Ranking nanobody variants against a terminase domain

The target was a bacterial terminase large subunit gp17-like C-terminal domain-containing protein, or possibly one domain of it: MTWVDIRTAYPNQWLIVEALEAYTDAQSQRILSRIAVIESCGDGGAAMKRYRELHNEYPSRELYFVHTSRQNLDIQERHWLGVRRGAAKVS

The starting binder was a nanobody of 115 residues: QLQLVESGGGLVQAGGSMRLSCAASRNIKDFEMGWHRQAPGKQRELVAKIEYDHTEYADSVKGRFTISRDNTKNTVYLQMNSLKVEDTAVYYCAALDYIYYESYWGQGTQVTVSS

Folding the sequences together gives this model.
Amino acid sequence: MTWVDIRTAYPNQWLIVEALEAYTDAQSQRILSRIAVIESCGDGGAAMKRYRELHNEYPSRELYFVHTSRQNLDIQERHWLGVRRGAAKVS
Amino acid sequence: QLQLVESGGGLVQAGGSMRLSCAASRNIKDFEMGWHRQAPGKQRELVAKIEYDHTEYADSVKGRFTISRDNTKNTVYLQMNSLKVEDTAVYYCAALDYIYYESYWGQGTQVTVSS
């Protein structure tokens, strides 16, 4: 599914999603071209907790917790405010 | 829209303590809140952040600084202990909206640590 498809199917809710196909563009943005919905979560705190559990168990999966009110998945390879993390690709 | 207003900065002697506050104009439950600092001639750096129940610190401040928040007061704090001259900087409150993924900044507060 694309992000537009997911927002249509799962309006106004917290999700765990997986990037099945993605690339990093010249502006260091991660572009997700094919996405799977893994779980729906009740709130943002629950979504982050569930994300951390899944990331700890499956560190190689490219997972995100996101709200479907977010129009675009503007994912940065570098850290917030231009500060680069050592292992920052892992959100 | 989110407005952030820092307070609590000023002059302090090395080894002293200071607490910074950041008042938010609305609920910050689904925000990543953070403190950044910029010393003269240096790049702005993350000092501390808090996202839900998780906190993270720059190595240079671990054990000396503590970030906390009170969601009922829409306020974030930075407790700074054992201050060093190297901690002299403008300290900025920052927020990231996890729902719309938009960022916001305060105007900054000066912290000056004298020897």

The site spanned a target helix bearing Gly44, Gly45, Met48 and Arg52, strands bearing Trp14 and His67, and loops bearing Ser69, Arg70, Trp80 and Leu81. The nanobody's CDR2 lay against the helix, while CDR1 and CDR3 met the strands and loops. Residues are numbered sequentially along each chain, not by an antibody scheme. All complexes described here were modelled, and every outcome is a prediction rather than a measurement. Each variant was compared with its parent, the best design up to that point.

The first variant changed nanobody Glu32 to Met, Tyr52 to Phe and His54 to Tyr, and it ranked worse than the starting design. In the parent, Glu32 rested on target Trp80, Tyr52 covered target Gly44, Gly45 and Met48, and His54 met target Met48 and Arg52. The variant could not be placed reliably, so its contacts offered no explanation.

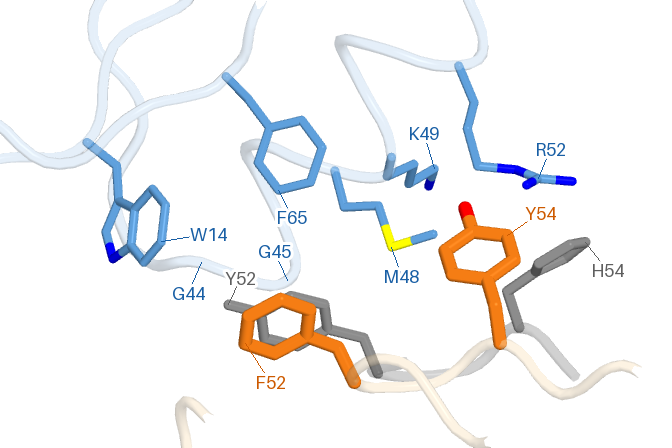
Tyr52 to Phe and His54 to Tyr near target Gly44, Gly45, Met48 and Arg52, with old side chains in gray, new ones in orange and target residues in blue. Dashes in these pictures mark polar contacts in a single prediction; the text follows the consensus of the predictions, so the two can differ.

Changing Asp30 to Ser, Tyr98 to Phe and Ser103 to Gly greatly reduced predicted binding. Asp30 in CDR1 had lain against target Trp14. In CDR3, Tyr98 had only grazed the target and Ser103 had made no lasting contact. That made Asp30 a reasonable suspect, although the variant's position was too uncertain to confirm it.

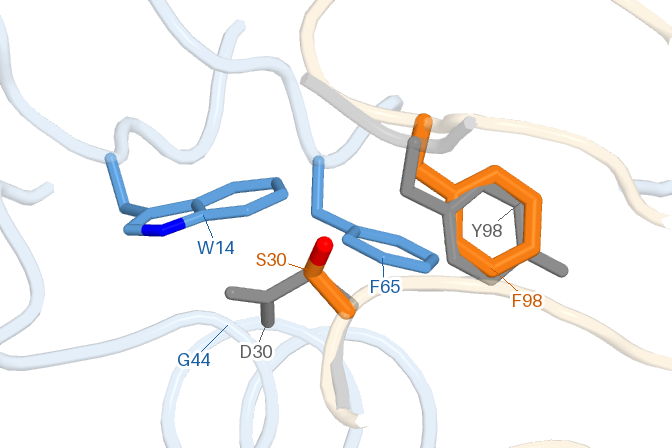
Tyr98 to Phe and Asp30 to Ser, laid onto the parent's pose beside target Trp14, Gly44 and Phe65.

A variant combining Tyr52 to Phe, His54 to Phe and Ser103 to Glu scored far below the parent. It removed polar groups from two CDR2 side chains facing the target helix and added a charge to CDR3. No dependable binding arrangement emerged, and the three effects could not be separated.

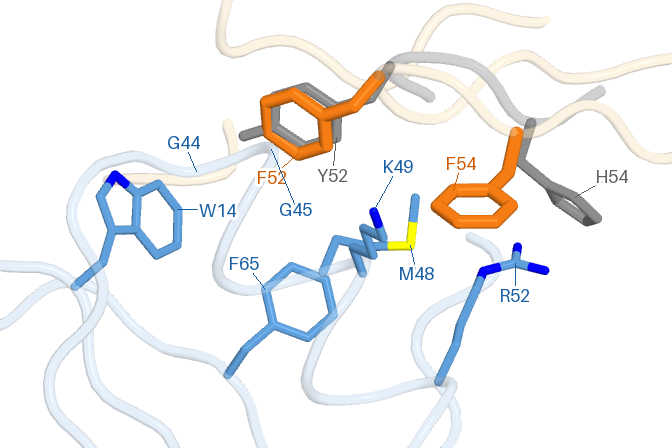
Tyr52 to Phe and His54 to Phe beside target Gly44, Gly45, Met48 and Arg52.

Ile99 to Pro, made alone, ranked far worse. This CDR3 isoleucine had nestled against target Trp14 and His67, whereas the proline variant had no well-defined position. Proline restricts the backbone and lacks an amide hydrogen, so it may have disturbed the loop shape that fitted this surface.

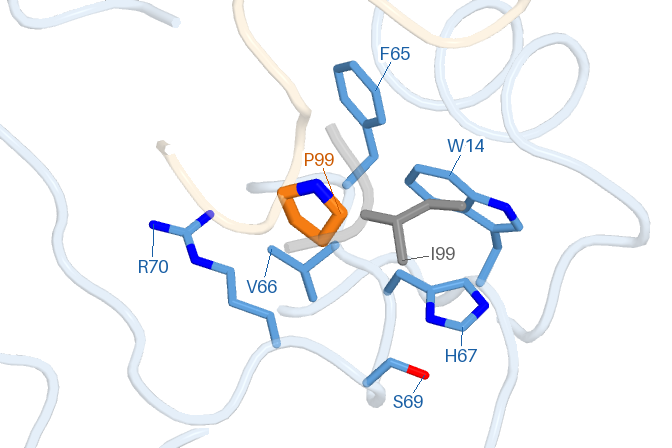
Ile99 to Pro, laid onto the parent's pose near target Trp14, His67, Ser69 and Arg70.

With Tyr52 changed to Arg, the modelled interaction became much weaker, and the nanobody's placement was uncertain. Target Gly44 and Gly45 have no side chains and leave a flat stretch of helix that a ring can cover. A flexible, charged arginine was probably a poor substitute there.

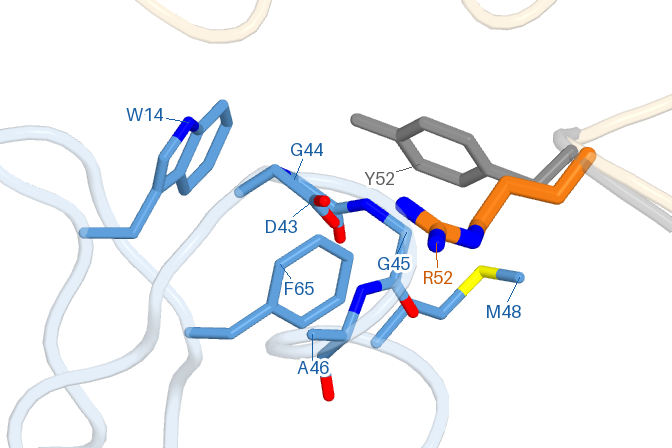
Tyr52 to Arg, laid onto the parent's pose at target Gly44, Gly45 and Met48.

Glu51 to Arg, His54 to Asp and Tyr101 to Glu together came out far behind in the prediction. Glu51 and His54 had both touched target Met48, and Tyr101 had leaned on target Arg70. Each change altered charge at the interface, but without a trustworthy model of the complex the cause remained open.

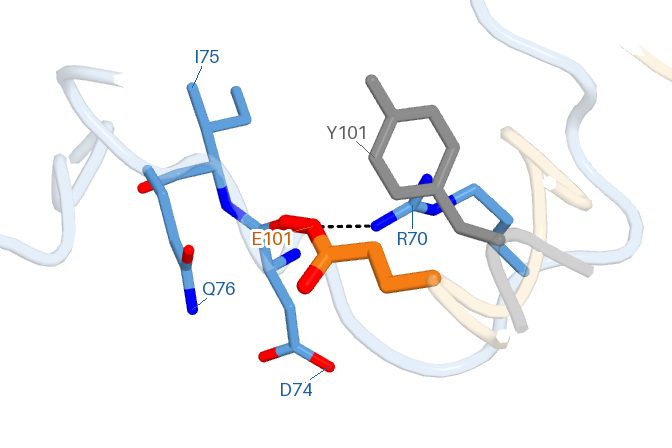
Tyr101 to Glu near target Arg70, Asp74, Ile75 and Gln76.

Glu32 to Gly ranked far better, and this variant became the parent. The CDR1 glutamate had pressed against target Trp80, while glycine merely brushed target Leu81. The nanobody shifted, His54 gained a hydrogen bond to target Arg52, and Tyr98 settled against target Trp14. Removing a charged side chain from beside a hydrophobic loop probably let the rest of the interface seat more closely. A residue can be in contact with the target and still be in the way.

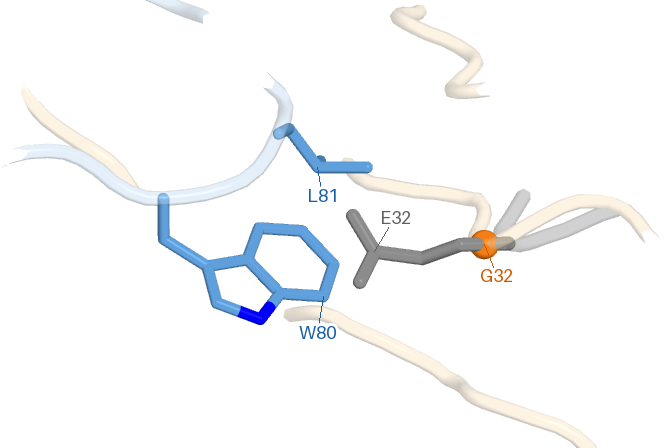
Glu32 to Gly beside target Trp80 and Leu81.

On this Gly32 parent, His54 to Ile, Leu96 to Phe and Tyr101 to Glu reduced predicted binding. Ile54 still touched target Met48 and Arg52 but gave up the hydrogen bond. Phe96 reached target His79, Trp80 and Leu81, where leucine had made only glancing contact, and Glu101 formed salt bridges with target Arg70 and Arg84. Meanwhile, Tyr98 moved from target Trp14 to Phe65, and Ile99 lost a backbone hydrogen bond to target Arg70. The lost hydrogen bonds may have outweighed the added contacts.

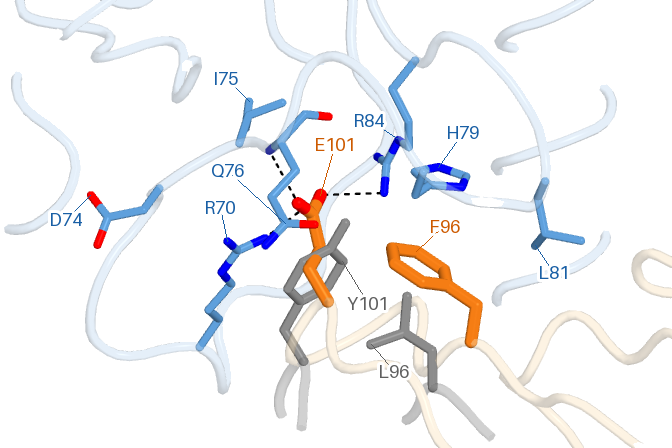
Tyr101 to Glu and Leu96 to Phe with target Arg70, His79, Leu81 and Arg84.

Tyr52 to Met scored far below the parent and left no reliable fit to inspect. Methionine is hydrophobic but has neither a ring nor a hydroxyl, which suggested that hydrophobicity alone was not enough for the patch at target Gly44, Gly45 and Met48.

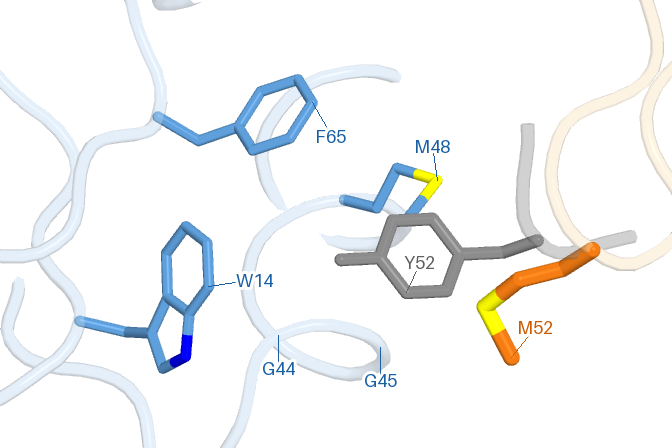
Tyr52 to Met at target Gly44, Gly45 and Met48.

Asp30 to Ser, this time alone, sharply reduced predicted binding. Aspartate had sat against target Trp14, and with serine the nanobody's position became unclear. That contact did not readily explain so large an effect, though the carboxylate may have helped to shape CDR1.

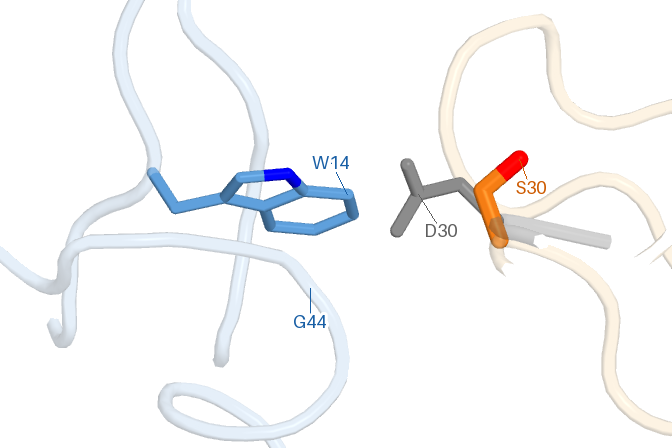
Asp30 to Ser near target Trp14 and Gly44.

When His54 was changed to Glu, the modelled interaction got weaker. Glutamate replaced the hydrogen bond to target Arg52 with a salt bridge, but it no longer touched target Met48, and Tyr98 came away from target Trp14. Pairing the charges apparently did not make up for the lost packing.

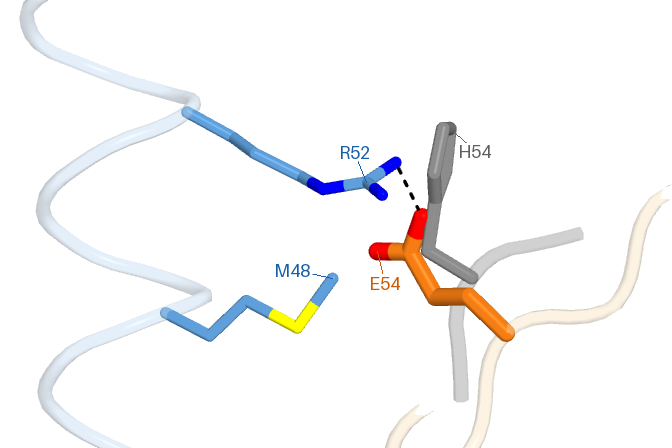
His54 to Glu beside target Met48 and Arg52.

Ile99 to Val came out ahead in the prediction and was carried forward. Valine, one carbon smaller, kept the contacts with target Trp14 and His67 and the hydrogen bond to the backbone of target Arg70. As the nanobody moved, Glu56 gained a salt bridge to target Arg85 and Tyr98 a hydrogen bond to target Trp80, although nanobody Lys49 also drew near the like charge of that arginine. The benefit seemed to come from this repositioning, since the residue's own partners stayed the same.

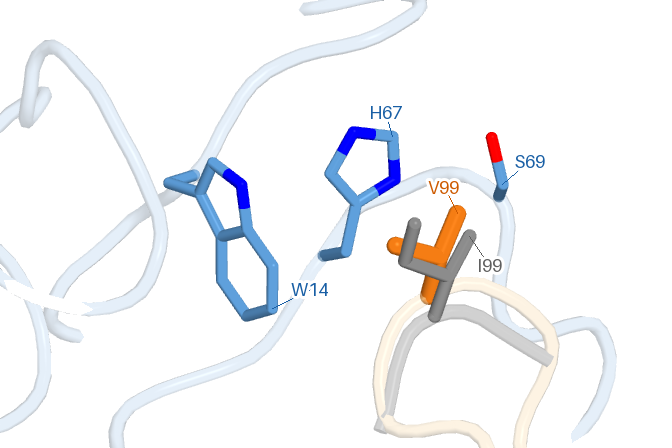
Ile99 to Val with target Trp14, His67 and Ser69.

His54 to Phe, Glu56 to Asp and Tyr98 to Leu improved predicted binding, and all three passed into the new parent. Phe54 lost the histidine's hydrogen bond but lay across target Met48, Lys49 and Arg52, whose long side chains offer nonpolar surface to a ring. Asp56 kept the salt bridge with target Arg85. Leu98 gave up the hydrogen bond to target Trp80 and only skimmed target Trp14 and His67. Broader packing on the helix was a plausible cause, but no variant isolated it. Phe54 had earlier appeared in a combination that ranked far worse, which shows how little a grouped result says about one member.

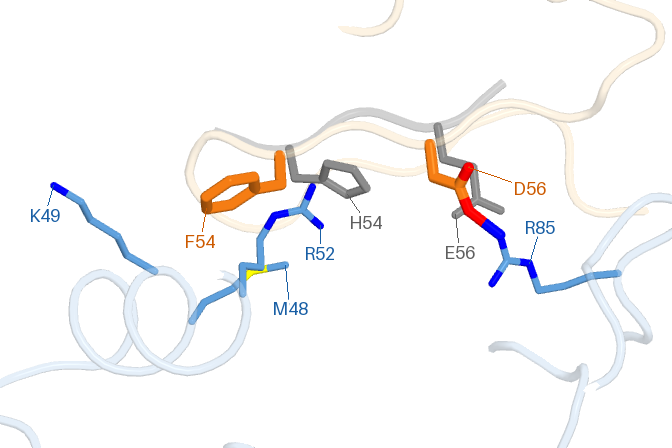
His54 to Phe and Glu56 to Asp with target Met48, Lys49, Arg52 and Arg85.

Glu51 to Tyr ranked far worse than this parent. The tyrosine kept the glutamate's contact with target Met48 and also reached target Phe65 and Arg84, but the nanobody shifted and Phe54 lost touch with target Lys49. The bulky ring may have levered CDR2 out of its fit along the helix.

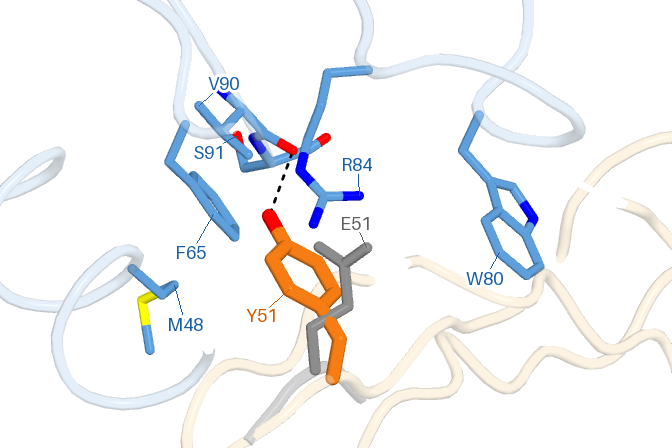
Glu51 to Tyr among target Met48, Phe65, Trp80 and Arg84.

Changing Leu96 to Asp made the modelled interaction much weaker. In the parent, this CDR3 leucine now rested on target Trp80 and Leu81, whereas aspartate made only faint contact with target Arg78. The complex rearranged, and Val99 lost its backbone hydrogen bond to target Arg70. A short, charged side chain probably could not replace leucine against those hydrophobic residues.

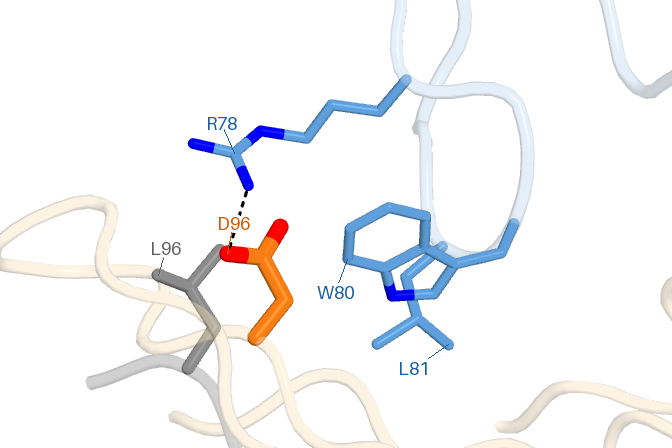
Leu96 to Asp near target Arg78, Trp80 and Leu81.

Val99 to His scored far below the parent. Histidine retained the contacts with target Trp14 and His67 and the backbone bond to target Arg70. The nanobody moved, however, bringing Leu98 onto target Trp14 and taking framework Trp105 off target Leu81. The contacts explained the large drop only in part, and the bigger, more polar ring may have altered how the whole binder sat.

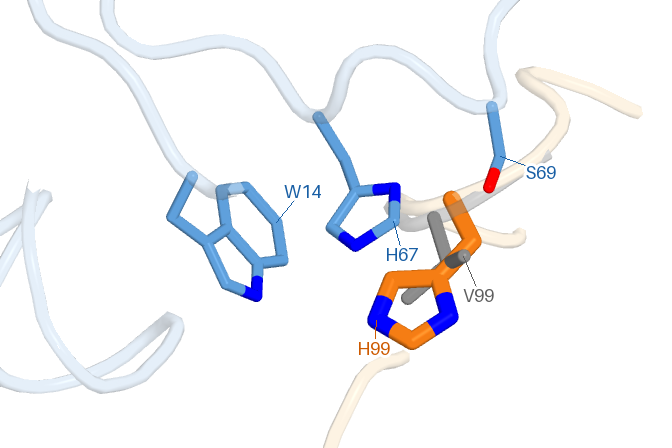
Val99 to His with target Trp14, His67 and Ser69.

A variant with Ala94 to Val, Leu96 to Arg and Tyr101 to Trp fell far behind in the prediction. Trp101 extended beyond target Arg70 to Val66, Leu73, Asp74 and Ile75, and Tyr100 gained a backbone hydrogen bond to target Arg70 as Val99 lost its own. Neither Val94 nor Arg96 held a steady contact, and nanobody Leu46 and Lys49 both left target Trp80. The shifted binder seemed to have traded much of its hold on the hydrophobic loop for less useful contacts elsewhere.

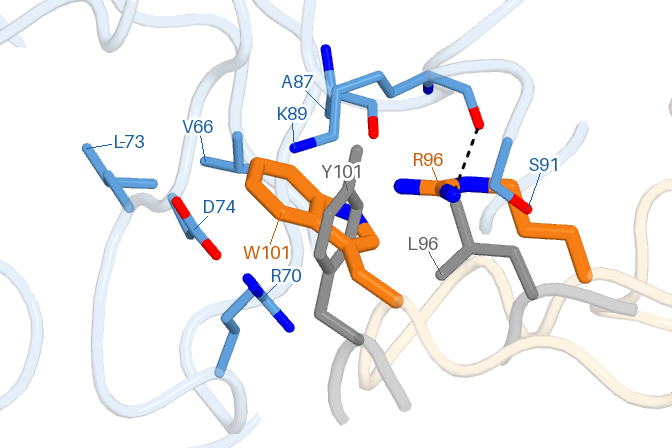
Tyr101 to Trp and Leu96 to Arg with target Val66, Arg70, Leu73 and Asp74.

Glu51 to Asp reduced predicted binding. The shorter acid still touched target Met48 and added a salt bridge to target Arg84. In the accompanying shift, nanobody Leu46 and Lys49 separated from target Trp80, and Trp105 from target Leu81. The new charge pair apparently cost more in packing than it returned.

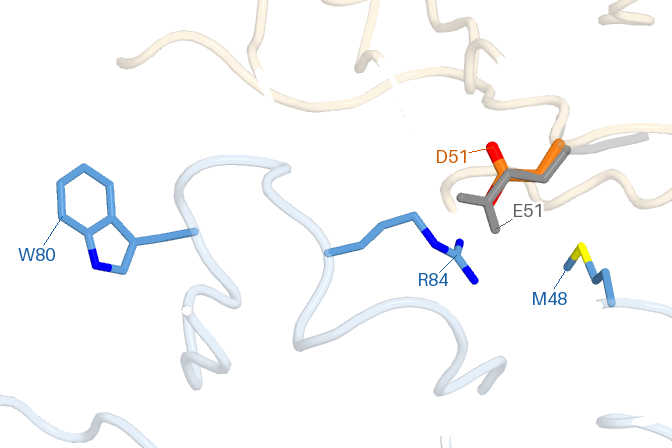
Glu51 to Asp near target Met48, Trp80 and Arg84.

Tyr52 to Ala ranked far worse, and the modelling settled on no convincing complex. A methyl group presumably left bare most of the surface that tyrosine had covered on target Gly44, Gly45 and Met48, in keeping with the results for arginine and methionine.

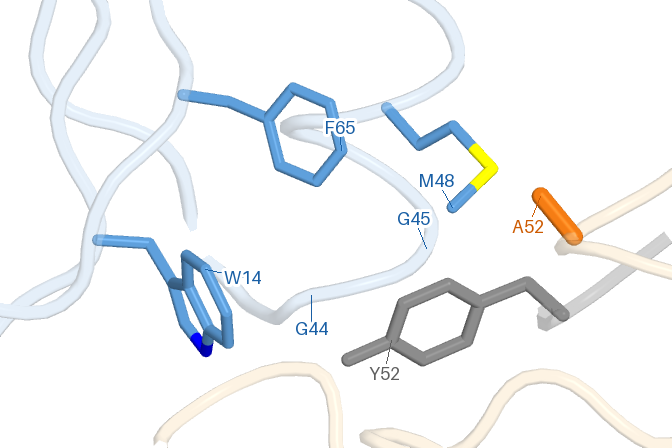
Tyr52 to Ala at target Gly44, Gly45 and Met48.

The best design overall carried Glu32 to Gly, His54 to Phe, Glu56 to Asp, Tyr98 to Leu and Ile99 to Val. It ranked far better than the start, and its interface was predicted with confidence. Its sequence was: QLQLVESGGGLVQAGGSMRLSCAASRNIKDFGMGWHRQAPGKQRELVAKIEYDFTDYADSVKGRFTISRDNTKNTVYLQMNSLKVEDTAVYYCAALDLVYYESYWGQGTQVTVSS

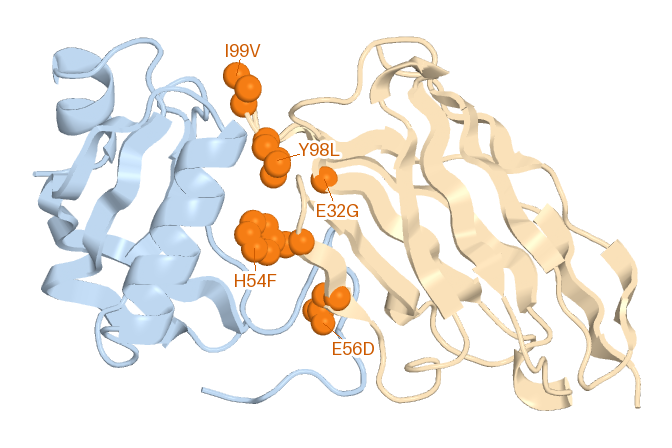
The whole final complex, with the target in pale blue, the nanobody in pale orange and the side chains that differ from the start as orange spheres.

Along the target helix, the predictions favored aromatic side chains in CDR2: Tyr52 over target Gly44, Gly45 and Met48, and Phe54 across target Met48, Lys49 and Arg52, though Phe54 was supported only together with Asp56 and Leu98. Glutamate was preferred at nanobody position 51, and an acid at 56 paired with target Arg85. At target Trp14, they favored keeping Asp30 and using a small branched residue at 99, whose backbone bonded to target Arg70. Beside it, Tyr100 and Tyr101 met target Ser69 and Arg70.

Around target Trp80, Leu81 and Val83, the predictions favored the room left by Gly32 and largely hydrophobic packing from nanobody Leu96, His36, Leu46, Lys49 and Trp105. They disfavored replacing Tyr52, putting a charge at 96, a bulky ring at 51, or proline or histidine at 99, and gaining a salt bridge at the expense of existing packing.